# Mutating a minibinder against a bacterial protein

The starting design is a 71-residue minibinder that rests its second and third helices, and the loop between them, against a mostly helical surface. Its target is a bacterial large polyvalent protein-associated domain-containing protein, possibly just one domain of it.

Target sequence: MIPYQTKSKKLSGTSYGEVMRNAFAVYDEVKKKTKRRPYIRSAYFKKDKVFFDYFREHLFQKLPKERVRRLKYFKAACELVKNSKLGPIEKIESFEKKEVLYRFSGLTAEKDLFYIQIKEDRKKRLYFMSCFPETK

Starting design: MDEEVEELFSRLSESDRKEQWEVFKLLRRFYRYFSPGDDDDDDDDDDISPEKWRKLQKESIEYKLELLEKQ

Folding the sequences together gives this model.
Amino acid sequence: MIPYQTKSKKLSGTSYGEVMRNAFAVYDEVKKKTKRRPYIRSAYFKKDKVFFDYFREHLFQKLPKERVRRLKYFKAACELVKNSKLGPIEKIESFEKKEVLYRFSGLTAEKDLFYIQIKEDRKKRLYFMSCFPETK
Amino acid sequence: MDEEVEELFSRLSESDRKEQWEVFKLLRRFYRYFSPGDDDDDDDDDDISPEKWRKLQKESIEYKLELLEKQ
């Protein structure tokens, strides 16, 4: 499967505070357009809303170094959700929970490979779960 | 401020302490901005627990200290 080529560079910053501030700016743009509960309408999911309800808990389970490493891809991840019509590279179904976890791949403007994960719950609601770079 | 957090915080220079305060403010705002739920007026239930807040503060200071040691 061909990864979606974004126009977004990795977020700049050498310190935790700087990267966090830059990621905050990306999220704030999303929040301004949606008023209260932030979402991005997904091109792949036919303009359905993808919410960020679980992103915080998954991100803050990581130590700061890993959190920073992942957040650098947040802008590109948001662009992928909004604009990519390319299918997921992986789809994991939970029969018991009636949930689906989708993995999509993308490239930053620098051509760095990254992934996002979106969860579909039993009520067909979509949630942005995580973004992270290709691991060596 | 918790004793453990305060001890770690004290290991930083004055300028690094000022930076770390800004990191704390960003962490709290960032946590709130990604809050789950639909209700605006009842978002206090989604605030960071004191235990989780202490953990985030501790981890961020420890990361800063780790970076300083690797210079």

The binder's helix 2 lies along target Met20, Phe24, Tyr27 and Phe60, its acidic loop approaches target Arg36 and Arg37, and helix 3 meets target Tyr16 and Pro64. All structures and outcomes here are computed rather than measured.

Each variant is built from and compared with the current lead, initially the starting design. Its mutations carry forward only if it improves on that lead.

## L26Y/D46G

Problem: Is L26Y/D46G likely to make the binder stickier toward the target?

Solution: No, likely unchanged. In helix 2, Leu26 touches target Gly17 and Arg21, while the larger tyrosine reaches Met20, Arg21 and Phe24. Gly46 gives up a marginal loop contact. Losses elsewhere, including binder Glu59's salt bridge to target Arg67, may offset the ring's added reach.

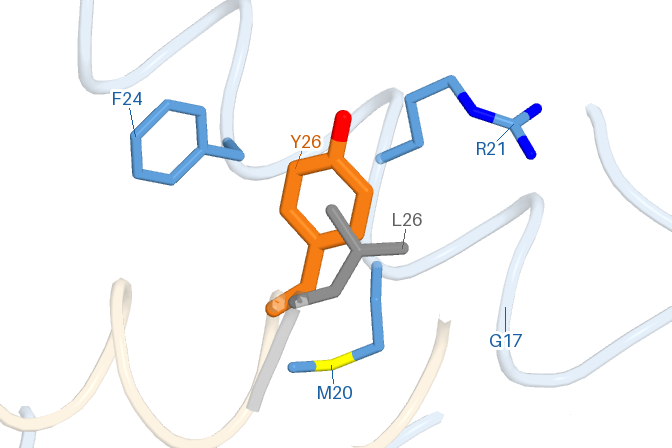
L26Y, with the old side chain gray, the new one orange, and target Gly17, Met20, Arg21 and Phe24 blue. Each close-up shows one of several predicted models, with close polar atoms joined by dashes; only those that persist from model to model count as bonds in the text.

## D41G/Y63V

Problem: True or false: D41G/Y63V is predicted to bind less tightly than the current lead.

Solution: True, predicted binding is weaker. Loop residue Asp41 has no lasting contact, whereas Tyr63 in helix 3 lies against target Tyr16, Pro64 and Lys65. Valine may be too short to replace that ring, though the variant cannot be placed reliably.

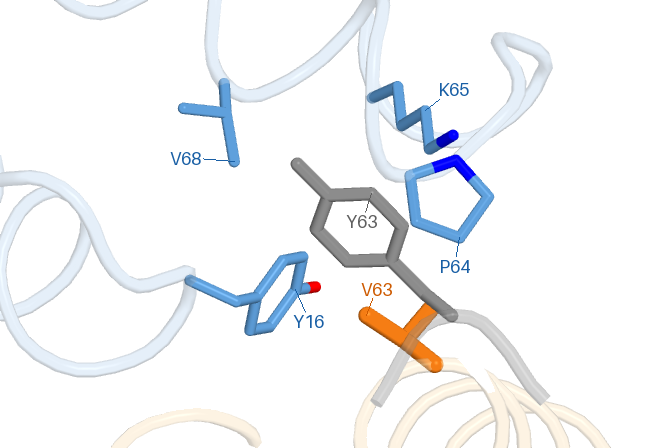
Y63V beside target Tyr16, Pro64 and Lys65.

## L27Y/P36H

Problem: Is the L27Y/P36H variant predicted to be the better binder here?

Solution: No, predicted worse. Binder Leu27 nestles among target Tyr16, Met20 and Phe60, and loop residue Pro36 meets target Asp53. Tyrosine might crowd the leucine's hydrophobic site, but the variant's arrangement is too uncertain to tell.

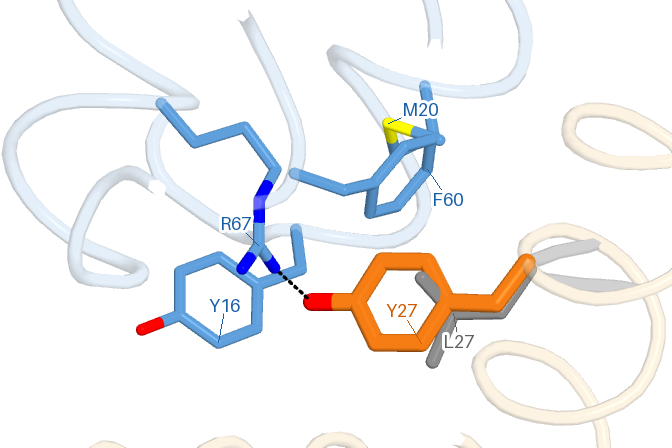
L27Y among target Tyr16, Met20 and Phe60.

## G37Y/K52H

Problem: Determine whether G37Y/K52H retains, exceeds or falls short of the current lead's predicted binding.

Solution: It retains it. Tyr37 in the loop finds no stable partner, and His52 in helix 3 only grazes target Phe60. Binder Asp46 gains a salt bridge to target Arg56 while binder Glu59 loses its own, possibly an even trade.

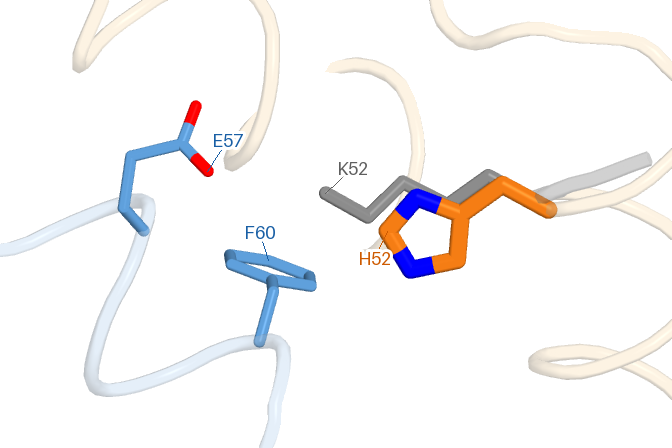
K52H near target Glu57 and Phe60.

## Y33V/P36N

Problem: Is Y33V/P36N likely to make the binder stickier?

Solution: No, likely unchanged. Val33 in helix 2 loses the tyrosine's reach to target Lys31 but keeps Phe24, Tyr27 and the backbone hydrogen bond with Tyr27, suggesting the ring is dispensable. In the loop, Asn36 loosens the contact with target Asp53.

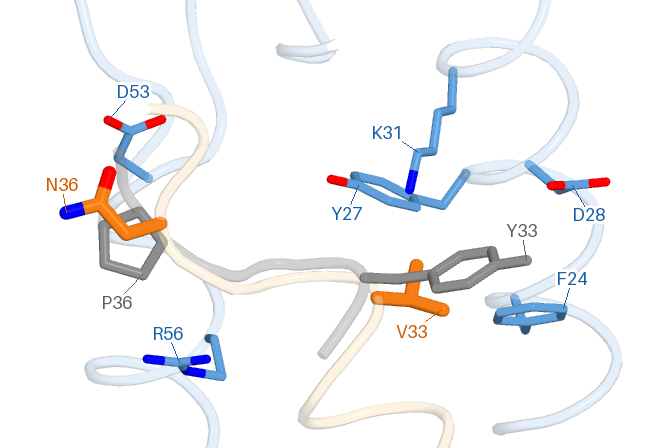
Y33V/P36N with target Phe24, Tyr27, Lys31 and Asp53.

## F30L/Y31F

Problem: True or false: F30L/Y31F is expected to bind less tightly than the current lead.

Solution: True, it is expected to bind less tightly. Binder Phe30 fills a hydrophobic pocket of target Met20, Ala23, Phe24, Leu59, Phe60 and Leu71, while neighboring Tyr31 meets target Arg56 and Phe60. Leucine may underfill the pocket, but there is no dependable structure, and position 31 also loses its hydroxyl.

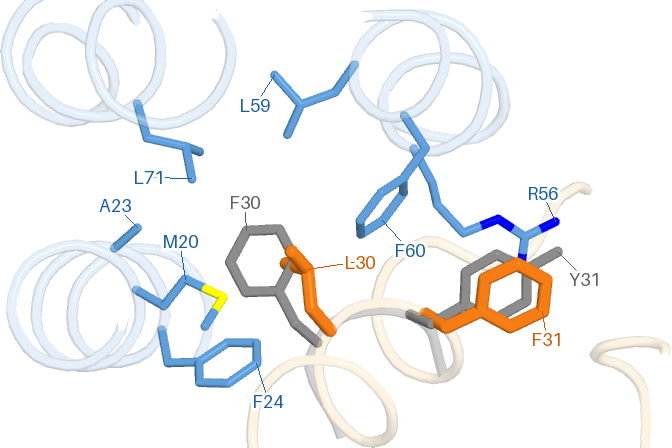
F30L/Y31F with target Met20, Phe24, Arg56 and Phe60.

## Y31F/P36R

Problem: Is Y31F/P36R predicted to be the better binder?

Solution: No, predicted comparable. Binder Phe31 loses target Phe60 but keeps its packing and backbone hydrogen bond with Arg56. The loop's new arginine only skims target Asp53. The hydroxyl appears expendable, making F30L the likelier cause of the previous setback.

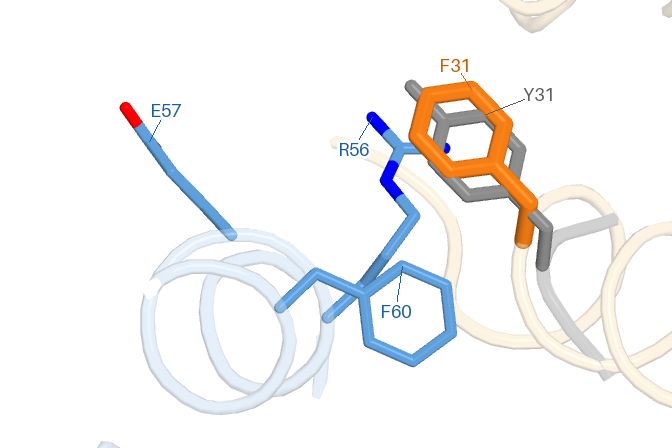
Y31F beside target Arg56, Glu57 and Phe60.

## L26F/Y33A

Problem: Determine whether L26F/Y33A retains, exceeds or falls short of the current lead's computed binding.

Solution: It retains it. Binder Phe26 trades target Gly17 for Met20 and Phe24, as tyrosine does, while binder Ala33 touches only target Tyr27. Binder Phe30 loses target Leu59 and Leu71, so gains and losses may cancel.

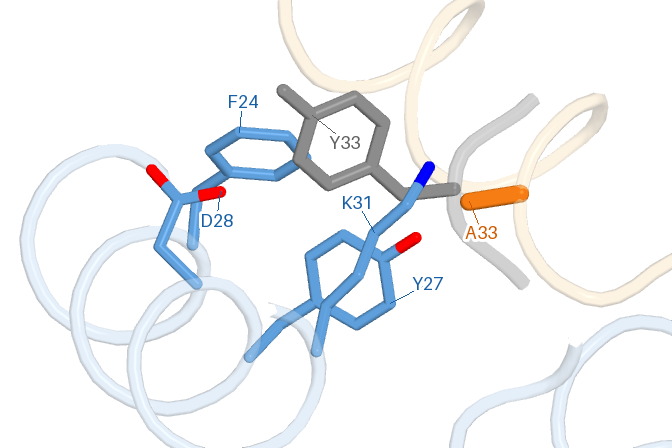
Y33A facing target Phe24, Tyr27 and Lys31.

## R29Q/S35E

Problem: Is R29Q/S35E likely to make the binder stickier?

Solution: No, likely unchanged, although its placement is uncertain. In the lead, Arg29 of helix 2 leans on target Phe24, and loop residue Ser35 hydrogen-bonds to target Arg56. With the new contacts unknown, the tie goes unexplained.

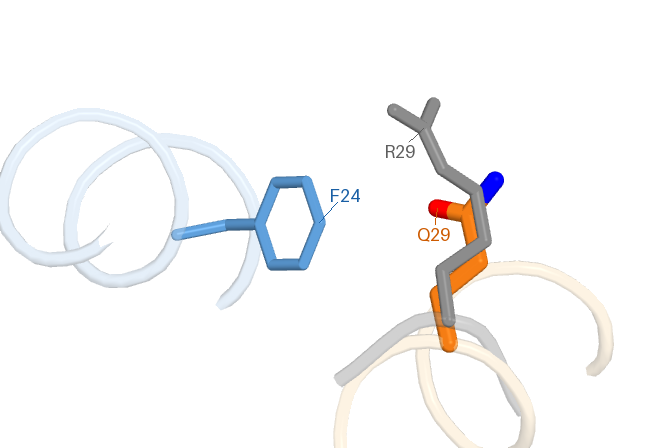
R29Q next to target Phe24.

## Y33A/D38G

Problem: True or false: Y33A/D38G is predicted to bind less tightly than the current lead.

Solution: False; it is predicted to bind more tightly and becomes the current lead. Binder Ala33 drops target Lys31 but keeps Phe24, Tyr27 and the backbone hydrogen bond. Loop residue Gly38 gives up a salt bridge to target Arg37. These losses do not explain the gain. Since Y33A brings no advantage alongside L26F, a more flexible, less acidic loop may contribute.

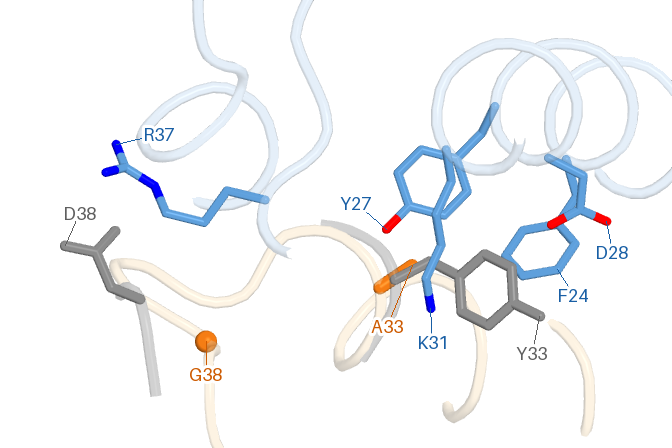
Y33A/D38G with target Phe24, Tyr27, Lys31 and Arg37.

## Y31R/K70R

Problem: Is Y31R/K70R predicted to be the better binder?

Solution: No, predicted worse. Y31R replaces an aromatic ring with a positive charge beside target Arg56, while K70R in helix 3 preserves a like charge near target Lys65. Repulsion and lost packing at 31 are plausible, though no trustworthy arrangement emerges.

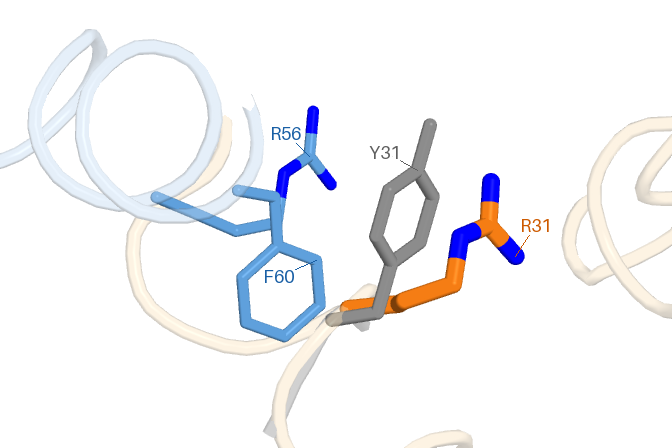
Y31R beside target Arg56 and Phe60.

## A33Y/S35N

Problem: Determine whether A33Y/S35N retains, exceeds or falls short of the current lead's predicted binding.

Solution: It falls short. The restored Tyr33 regains target Lys31, but binder Asn35 lacks serine's hydrogen bond to target Arg56. Binder Phe30 and Glu59 lose target Ala23 and Leu63, respectively. The added bulk may shift how the binder sits, though neither mutation is isolated.

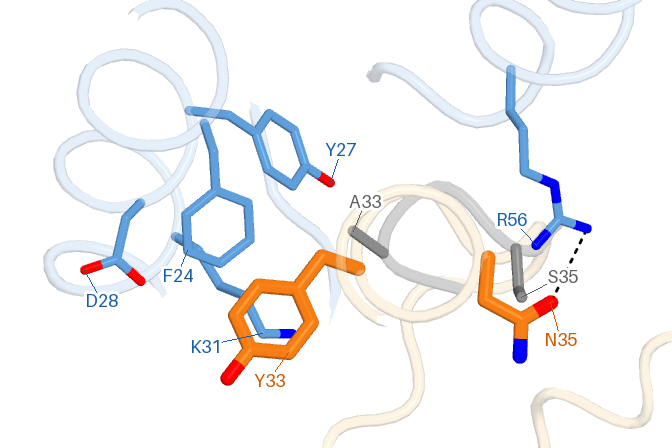
A33Y/S35N with target Tyr27, Lys31 and Arg56.

## R29S/Y31A

Problem: Is R29S/Y31A likely to make the binder stickier?

Solution: No, likely less sticky. In the current lead, Arg29 touches target Phe24 and forms a salt bridge with Asp28, while binder Tyr31 covers target Arg56 and Phe60. The short replacements probably forfeit much of this, although the variant's position is unresolved.

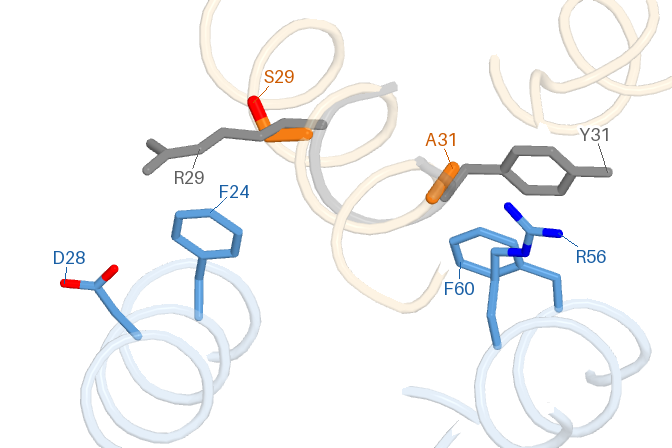
R29S/Y31A with target Phe24, Asp28, Arg56 and Phe60.

## L56D/E59F

Problem: True or false: L56D/E59F is expected to bind less tightly than the current lead.

Solution: True, and the predicted loss is large. In helix 3, Leu56 rests on target Phe60, while binder Glu59 touches target Leu63 and Pro64 and pairs with Arg67. Aspartate suits an aromatic face poorly, and phenylalanine cannot form a salt bridge. Either could hurt, but the complex cannot be modelled reliably.

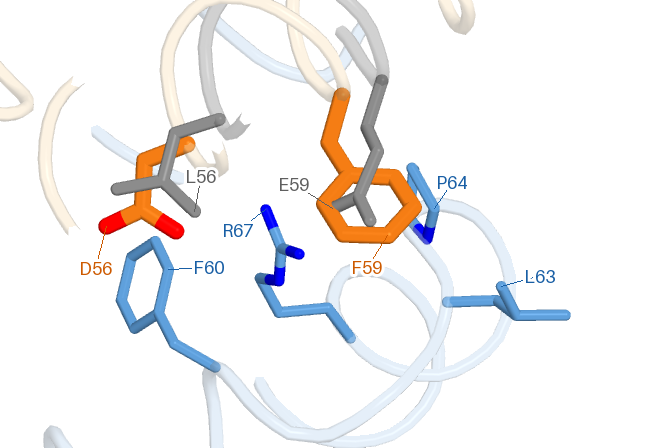
L56D/E59F with target Phe60, Leu63, Pro64 and Arg67.

## R29K/S35G

Problem: Is R29K/S35G predicted to be the better binder?

Solution: No, predicted comparable. Binder Lys29 still lies against target Phe24 but lacks the salt bridge to Asp28, and binder Gly35 loses the hydrogen bond to target Arg56. Neither polar link appears essential.

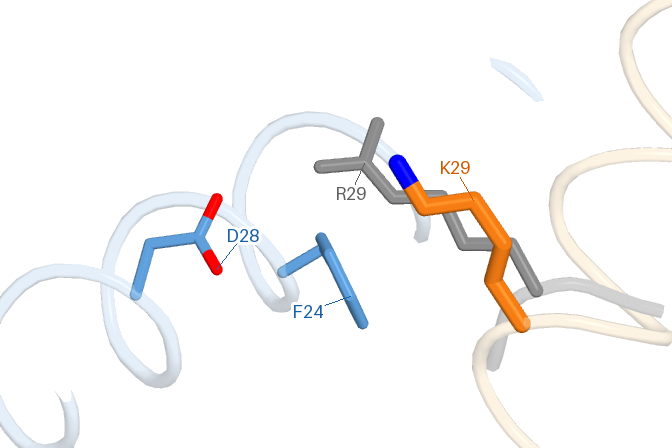
R29K near target Phe24 and Asp28.

## V23T/S35A

Problem: Determine whether V23T/S35A retains, exceeds or falls short of the current lead's computed binding.

Solution: It exceeds it, and both mutations carry forward. In helix 2, Thr23 exchanges valine's packing against target Tyr16 for glancing contacts with Tyr16, Gly17 and Met20. Binder Ala35 drops the hydrogen bond to target Arg56, and binder Phe34 loses target Phe52. The contacts do not account for the improvement.

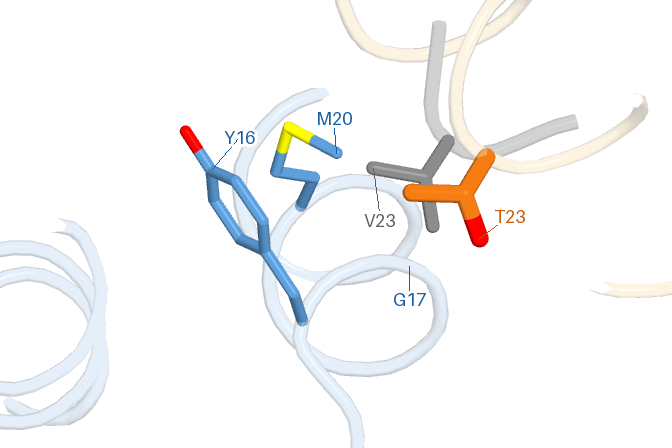
V23T beside target Tyr16, Gly17 and Met20.

## L27V/F34M

Problem: Is L27V/F34M likely to make the binder stickier?

Solution: Yes, likely stickier, so it becomes the current lead. Binder Val27 releases target Phe60, which binder Met34 picks up in place of target Phe74 while keeping Tyr27, Phe55 and Arg56. Binder Thr23 settles against target Tyr16 and Gly17, and binder Phe30 trades target Leu59, Phe60 and Leu71 for Tyr27. A smaller residue and a more flexible one may together let helix 2 reseat.

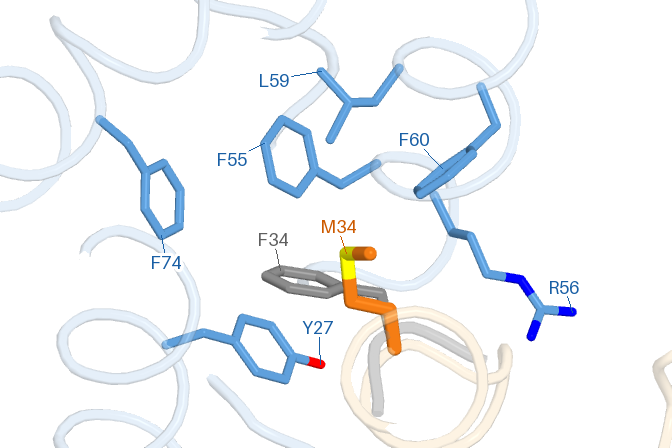
F34M among target Tyr27, Phe55, Arg56, Phe60 and Phe74.

## L26N/D39S

Problem: True or false: L26N/D39S is predicted to bind less tightly than the current lead.

Solution: False; predicted binding is tighter, and both mutations are kept. Binder Asn26 preserves leucine's contacts with target Gly17 and Arg21 and adds a hydrogen bond to the Gly17 backbone. Binder Phe30 returns to its earlier pocket contacts, though Val27 loses target Met20 and binder Ala33 its backbone hydrogen bond. Loop position 39 has no lasting contact before or after, so asparagine is the likelier, though unproven, contributor.

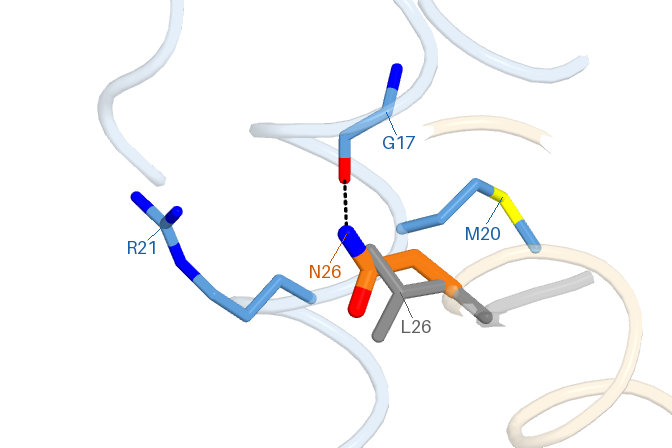
L26N beside target Gly17, Met20 and Arg21.

## P36K/Y63D

Problem: Is P36K/Y63D predicted to be the better binder?

Solution: No, predicted far worse. Binder Pro36 only brushes target Asp53 and Arg56, and a variant with arginine there ties with the starting design. Suspicion therefore falls on replacing binder Tyr63 with a short, charged side chain against target Tyr16 and Pro64, although the variant has no reliable placement.

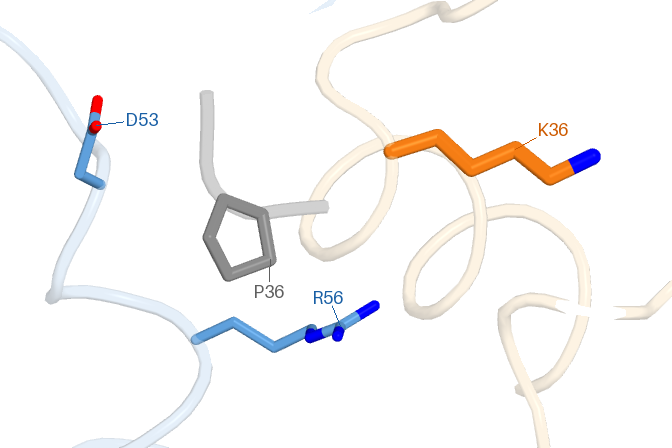
P36K, overlaid on the earlier design's pose, near target Asp53 and Arg56.

## The resulting design

The best design overall is the L26N/D39S variant, which carries V23T/L26N/L27V/Y33A/F34M/S35A/D38G/D39S relative to the start. It is predicted to bind far better than the starting design, with a confidently modelled interface.

Final sequence: MDEEVEELFSRLSESDRKEQWETFKNVRRFYRAMAPGGSDDDDDDDDISPEKWRKLQKESIEYKLELLEKQ

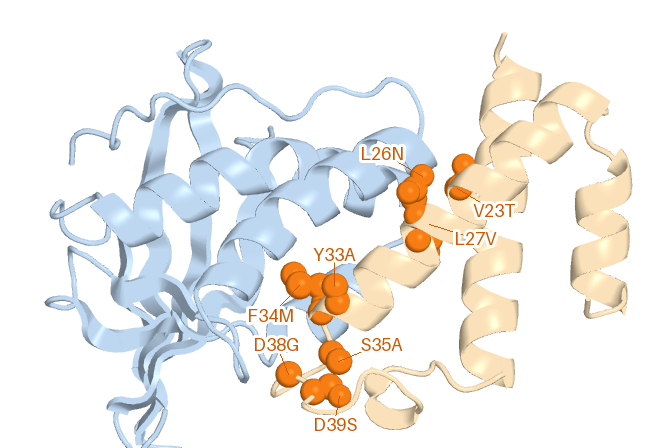
The final complex, with the target pale blue, the binder pale orange and side chains that differ from the start as orange spheres.

## What this target wants from a binder

The predictions favor an aromatic core on the binder: Phe30 in the target's hydrophobic pocket, tyrosine or phenylalanine at 31 against target Arg56, and Tyr63 against target Tyr16 and Pro64. In helix 3, they also favor keeping hydrophobic Leu56 on target Phe60 and acidic Glu59 opposite target Arg67. Because mutations come in pairs, these assignments are inferences.

Around that core, the predictions favor modest binder side chains: threonine at 23, valine at 27, alanine at 33 and 35, flexible methionine at 34, and asparagine at 26 to reach the backbone of target Gly17. The loop can shed some acidic residues, even at the cost of a salt bridge.

Larger rings at binder position 26 bring no predicted gain. The changes to avoid are those found in variants with weaker predicted binding: removing the rings at 30, 31 or 63, putting tyrosine at 27, or making 56 charged while making 59 hydrophobic.